# Nanobody substitutions against a DjlA N-terminal domain protein

The starting design is a 112-residue nanobody that sits against helices and neighboring loops of its target, a co-chaperone DjlA N-terminal domain-containing protein from Robiginitomaculum sp.

Target sequence, possibly a single domain: MTNTRADTLIEDYGKFTPMSMNEAGALAHRVFADGAASREEAEILLGACSLFDESDLGWRHVVSQEIQRHVLDDGQMRAGAEDWLIATLASLQTPQSISLDLVQGVMLAADNATAKLGQIGLRSALSCMKAVANDAQALSAQTG

Starting nanobody: EVQLVESGGGLVQAGGSLRLSCVASGIIDDLNTLAWYRQPPGNERDWVATIFRKYTKYADSVKGRFTVSRDNAKNTLYLQMNSLEPEDTATYYCWDEKNNIWGQGTLVTVSS

A model of the two together, with the target as the first chain:
């Protein structure tokens, strides 16, 4: 079995987690020094979100950084990358908090992102807000 | 569309071993995160183990005793359960994260 650079990152991050965002970014930069993640590597990184806690800010930073490098070329969304990102986030059941990070990061950095990506960001934000409201309701029931 | 069928459950004495299988009706690949959960009688479903590519994670209660593995050529997920304890008694379910699909479950009963 051939290890990709994505596997190297997963293994090395896993040995030292949790990392600060700066440490995690530096690790990813070294692993991907020869160029941005391939489509296969980007999908592996997104799938690996199942291995790390959603509160692991270092991992969330790495995924956002490397997916941005994959889908953007000098602030321009690569051909087909927007549709791919939307489909892949859904297909891999990417946690809504991570999907929001990715979509916000891409929308901020891209000159040519479309309303389709914005709609995904809105759905993710609403899902995160619903989770917060459910927690508040549960807390109120405990104290009331 | 993927469907999952668990098998290999049964009655076993404490200290014994069982191997569960979960066969997928469709193709699964390295991008499918697959997991085992269990539901003890009268309790909620608890996470047991996860596999993504070659990477595995285990609940603390089963670490060192259970091993999750998969054979993509056979579209099958396995759970090898060793040193079974009565507390391991539960219906065991496999889960395909990508498709958000659960199997029907297989009952494991561990007697003293």
């Amino acid at each position: 079995m051939t290890n990709t650079r994505a596997d190297t990152l997963i293994e090395d991050y896993g040995k030292f987690t949790p990392m600060s965002m700066n440490e995690a970014g530096a690790l990813a930069h070294r692993v991907f020094a020869d160029g941005a993640a391939s489509r296969e590597e980007a999908e592996i990184l997104l799938g690996a979100c199942s291995l790390f806690d959603e509160s692991d800010l270092g991992w969330r930073h790495v995924v956002s950084q490397e997916i941005q490098r994959h889908v953007l070329d000098d602030g321009q969304m690569r051909a087909g990358a927007e549709d791919w990102l939307i489909a892949t986030l859904a297909s891999l059941q990417t946690p809504q908090s991570i999907s929001l990070d990715l979509v916000q990061g891409v929308m901020l950095a891209a000159d040519n992102a479309t309303a389709k990506l914005g709609q995904i960001g809105l759905r993710s934000a609403l899902s995160c807000m619903k989770a917060v409201a459910n927690d508040a309701q549960a807390l109120s029931a405990q104290t009331g | 569309e993927v469907q999952l069928v668990e098998s290999g459950g049964g009655l076993v004495q404490a200290g014994g071993s069982l191997r569960l299988s979960c066969v997928a009706s469709g193709i699964i690949d390295d991008l499918n995160t697959l997991a085992w959960y269990r539901q003890p009688p009268g309790n909620e479903r608890d996470w047991v183990a996860t596999i993504f590519r070659k990477y595995t994670k285990y609940a603390d209660s089963v670490k060192g005793r259970f091993t999750v593995s998969r054979d993509n050529a056979k579209n099958t997920l396995y759970l090898q359960m060793n040193s079974l304890e009565p507390e391991d008694t539960a219906t065991y379910y496999c889960w395909d994260e990508k498709n958000n699909i659960w199997g029907q479950g297989t009952l494991v009963t561990v007697s003293s």

Numbering is sequential along each chain, not by an antibody scheme. Every structure and binding outcome here is computed, and none is measured.

The nanobody's CDR2 loop lies across target I44, G47, A48 and L51 and reaches the acidic D7 and E11. CDR1 meets target E43, I44 and S50, while CDR3 touches target Q93. Each design makes one substitution in the current lead, the best nanobody so far.

## Around the three loops

In CDR3, E97 rests against target Q93. Does binding rise after E97S?

Prediction: Yes, it rises, and E97S is carried forward. Serine keeps the contact with target Q93, and the binder's N100 joins it. A small, uncharged side chain probably fits this loop more easily.

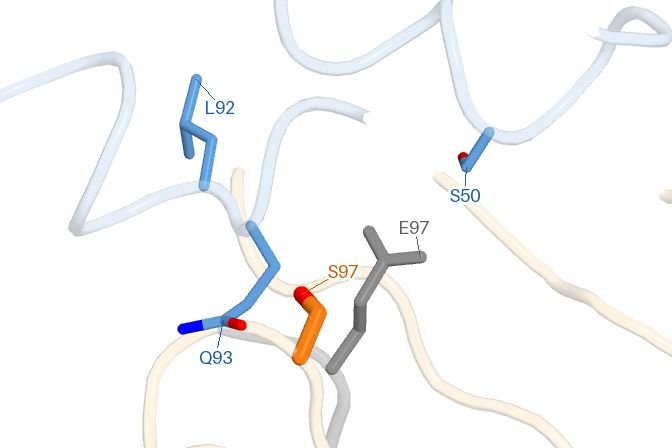
E97S beside target S50, L92 and Q93, with the old side chain gray, the new one orange and target residues blue. In every panel, a dashed line is a polar contact in that particular model; the discussion ignores those that don't recur across predictions.

In CDR1, L31 lies against target E43 and I44. Would L31V hurt binding?

Prediction: Yes, it should hurt. Valine loses both contacts and only grazes target L92, so it may be too short to reach the helix.

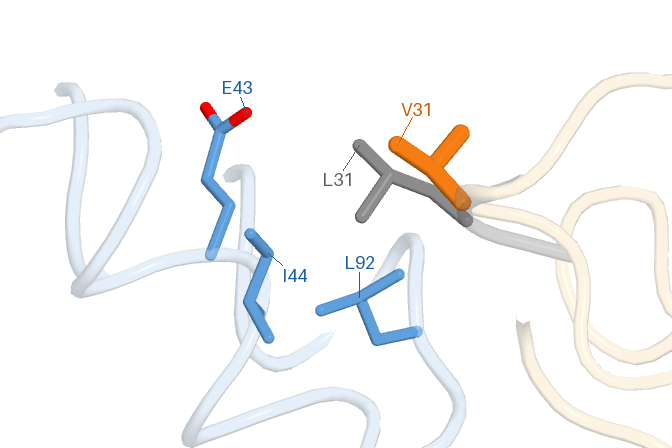
L31V with target E43, I44 and L92.

In CDR2, F52 covers target I44, G47, A48 and L51. Does the F52L variant gain or lose affinity?

Prediction: It loses a great deal, and no reliable bound arrangement emerges. The small glycine and alanine plausibly leave a shallow surface that a flat ring covers better than leucine does.

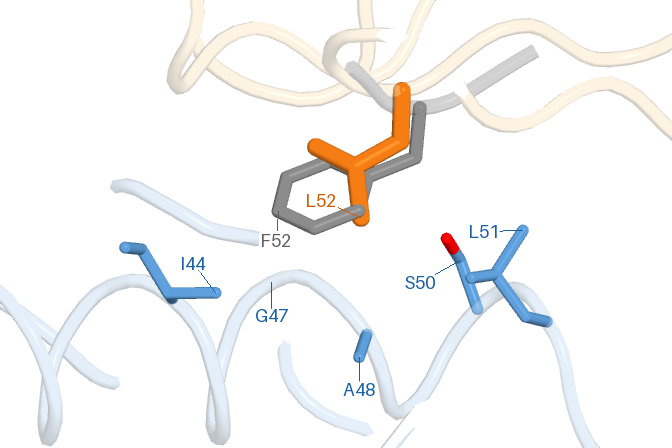
F52L with target I44, G47, A48, S50 and L51.

The lead's S97 touches target Q93. Does S97I raise binding?

Prediction: No, binding falls. Isoleucine makes only faint contact with target Q93, and its branched, nonpolar side chain may be awkward beside this loop.

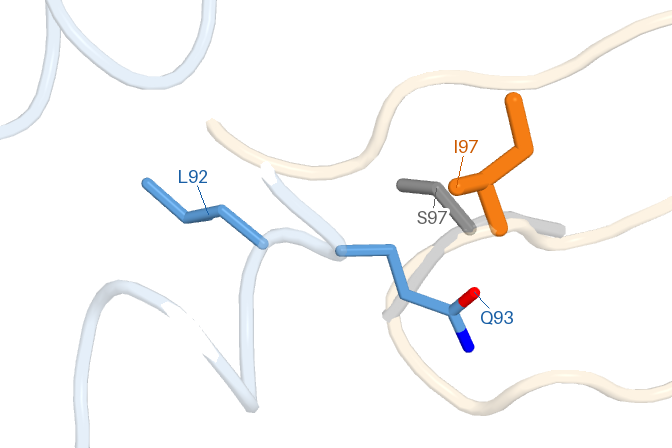
S97I with target L92 and Q93.

In CDR2, Y55 hydrogen-bonds to target D7, including its backbone, and E11, while lying against I10, E11 and L51. Would Y55Q weaken the interaction?

Prediction: Yes, it is expected to. Glutamine keeps the packing but none of the hydrogen bonds. The binder also loses K54's salt bridge to target E11 and N100's contact with target Q93. Tyrosine's rigid reach probably positions its hydroxyl in a way glutamine cannot copy.

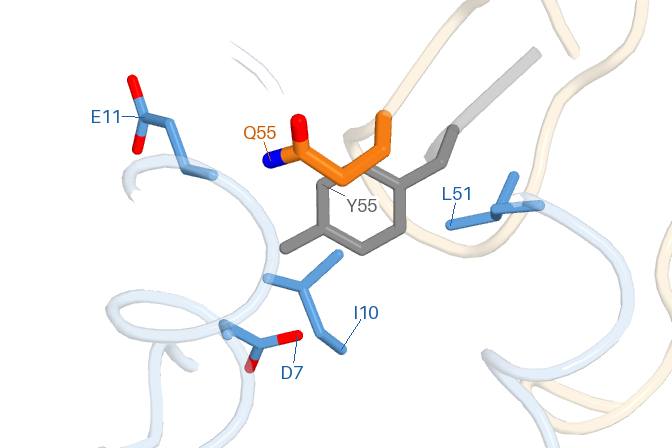
Y55Q with target D7, I10, E11 and L51.

In CDR1, D29 has no persistent contact with the target. Does D29S gain or lose affinity?

Prediction: It gains, and D29S joins E97S in the lead. Serine makes no lasting contact either, so contacts do not explain this. Removing a negative charge might help against an acidic target.

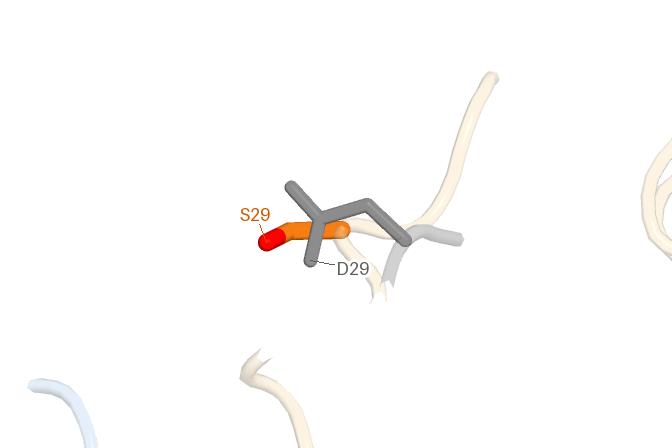
D29S, with no target residue near enough to draw.

## CDR2 and the target helices

Y55 still bonds to target D7 and E11 and leans on I10, E11 and L51. Does binding rise with Y55I?

Prediction: No, it falls sharply. Isoleucine touches only target I10, and its side chain cannot hydrogen-bond. The binder's K54 loses its salt bridge, while T33 and K57 lose packing on target S50 and L51. New contacts from L31 to target L92 and from K98 to the target's S91 backbone evidently do not compensate.

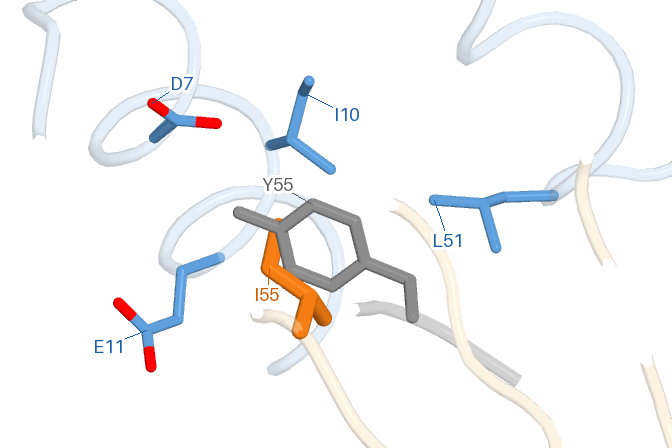
Y55I with target D7, I10, E11 and L51.

F52 still spans target I44, G47, A48 and L51. Would F52L hurt now that the lead carries D29S?

Prediction: Yes, badly, and again the binder has no dependable placement. The repeat supports the inference that this patch needs more than a merely hydrophobic side chain.

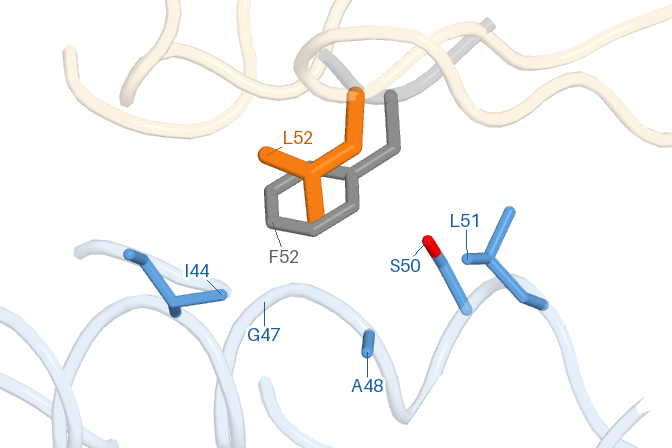
F52L with target I44, G47, A48, S50 and L51.

R53 forms a salt bridge with target D7 and rests on I44. Does R53Y gain or lose affinity?

Prediction: It loses heavily, with no trustworthy model of the complex. Tyrosine offers bulk but no positive charge, so losing the salt bridge is a likely cause.

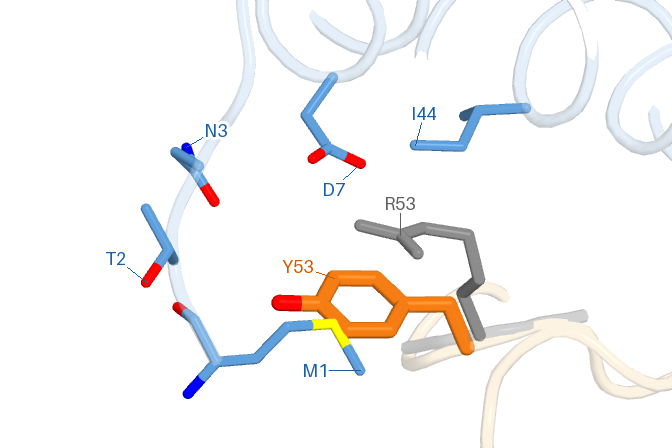
R53Y laid onto the earlier design's pose, with target M1, T2, N3, D7 and I44.

## The target's S50 region and S91–Q93 stretch

In CDR1, T33 touches and hydrogen-bonds to target S50. Does binding rise after T33I?

Prediction: Yes, it rises, and T33I enters the lead. Isoleucine gives up the hydrogen bond but nestles against target G47, S50 and L92, and the binder's S97 gains a bond to the target's S91 backbone. Better nonpolar filling appears to outweigh the losses, which include L31's contact with target I44 and F52's with target L51.

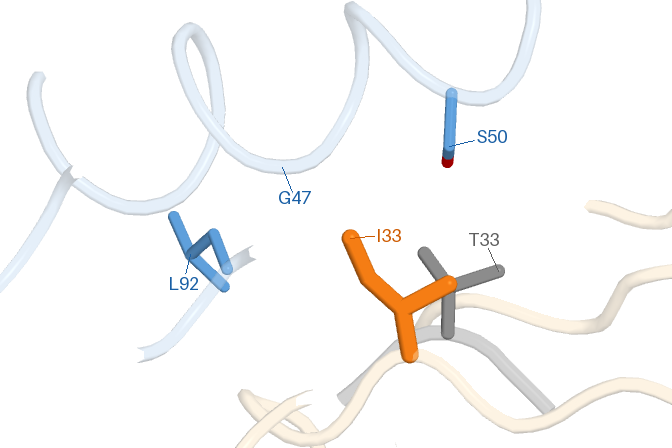
T33I with target G47, S50 and L92.

S97 now bonds to the target's S91 backbone, touches L92 and uses its own backbone to bond to Q93. Would S97D hurt binding?

Prediction: Yes, severely. Aspartate contacts only target Q93. The binder's I33 loses target L92, and K98 loses its backbone bond to target S91. Unlike serine's hydroxyl, a carboxylate cannot donate a hydrogen bond to a backbone carbonyl, which may explain the drop.

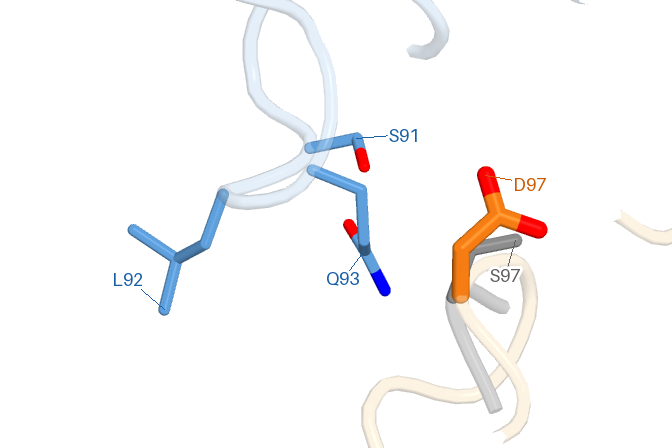
S97D with target S91, L92 and Q93.

From that same serine, in contact with target S91, L92 and Q93, does S97W gain or lose affinity?

Prediction: It loses substantially. Tryptophan bonds to the target's Q93 backbone and lies against Q93 and T94, leaving S91 and L92. The binder's F52 regains target L51, but I33, K57 and W95 each lose a contact. The large ring probably disturbs the close fit that serine allows.

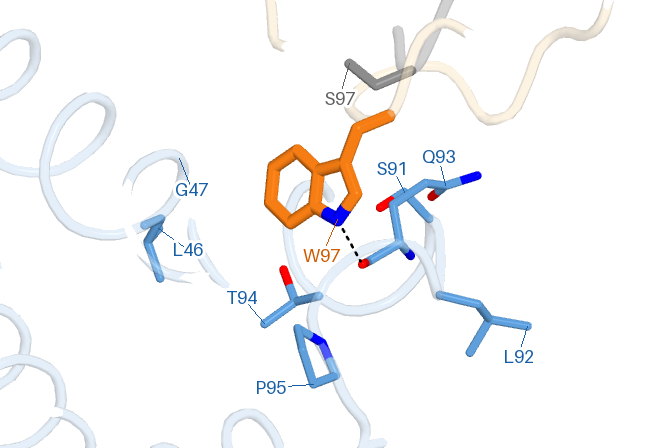
S97W with target L46, G47 and S91 through P95.

I33 sits against target G47, S50 and L92. Does I33Q raise binding?

Prediction: No, binding drops steeply. Glutamine hydrogen-bonds to target S50 and the backbones of G47 and L92, and the binder's D30 picks up target M1. However, S97 loses its hold on target S91 and L92. Compact nonpolar packing seems worth more here than extra hydrogen bonds.

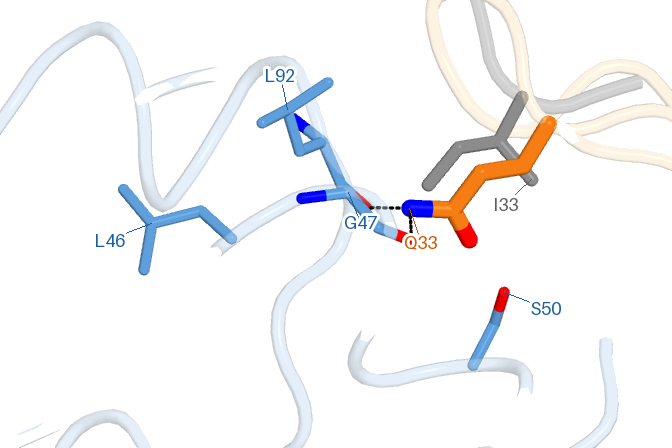
I33Q with target L46, G47, S50 and L92.

## The acidic patch and Q93

Y55 continues to bond to target D7 and E11 and to touch I10, E11 and L51. Would Y55E hurt binding?

Prediction: Yes, greatly, and the complex cannot be modelled with confidence. Glutamate removes the ring and hydroxyl, and its negative charge is probably repelled by both target acids.

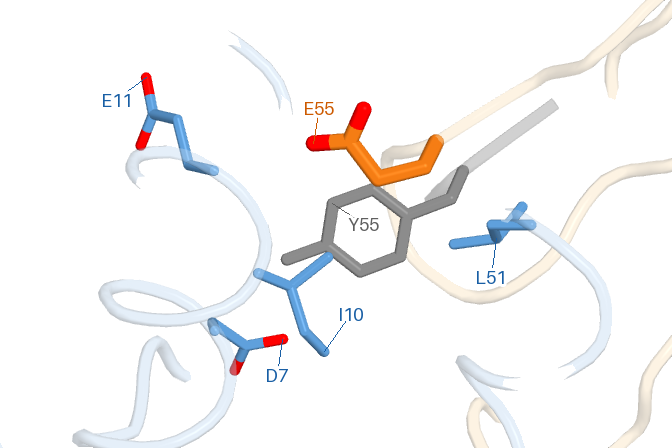
Y55E with target D7, I10, E11 and L51.

In CDR3, N100 rests against target Q93. Does N100Y gain or lose affinity?

Prediction: It loses affinity. Tyrosine still touches only target Q93. The binder's F52 recovers target L51 while L31 loses target E43, an exchange that does not clearly explain the result.

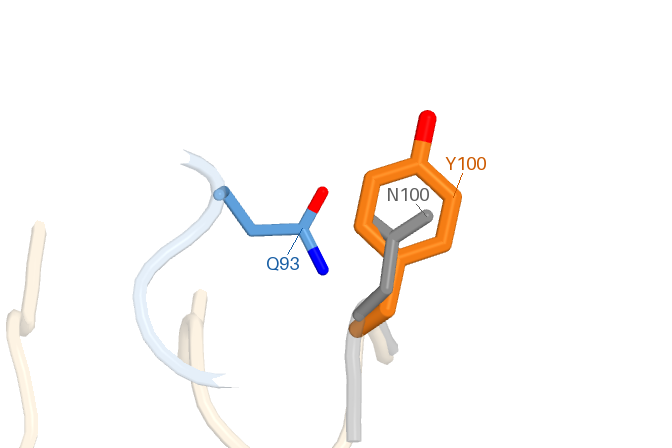
N100Y with target Q93.

## What this target wants

The best design carries D29S+T33I+E97S. Its modelled interface is confident, and it is predicted to bind far better than the start.

Final nanobody: EVQLVESGGGLVQAGGSLRLSCVASGIISDLNILAWYRQPPGNERDWVATIFRKYTKYADSVKGRFTVSRDNAKNTLYLQMNSLEPEDTATYYCWDSKNNIWGQGTLVTVSS

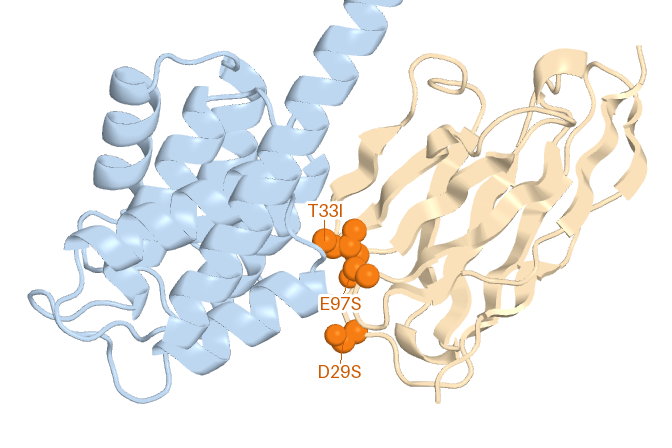
The final complex, with the target pale blue, the binder pale orange and side chains that differ from the start as orange spheres.

The predictions favor keeping CDR2 intact. F52 supplies an aromatic ring over target I44, G47 and A48, and R53 a positive charge for target D7. Y55 combines a ring against target I10 and L51 with hydrogen bonds to D7 and E11. K54 also pairs with target E11, though it was never substituted.

In CDR1, they favor leucine's reach at 31, nonpolar isoleucine at 33 between target G47, S50 and L92, and serine over aspartate at 29. In CDR3, they favor a small hydroxyl side chain at 97 beside target S91–Q93, and asparagine over tyrosine at 100.

The predictions argue against acids at binder positions 55 and 97, bulk at 97, a long polar side chain at 33, and giving up the ring at 52 or 55 or the charge at 53.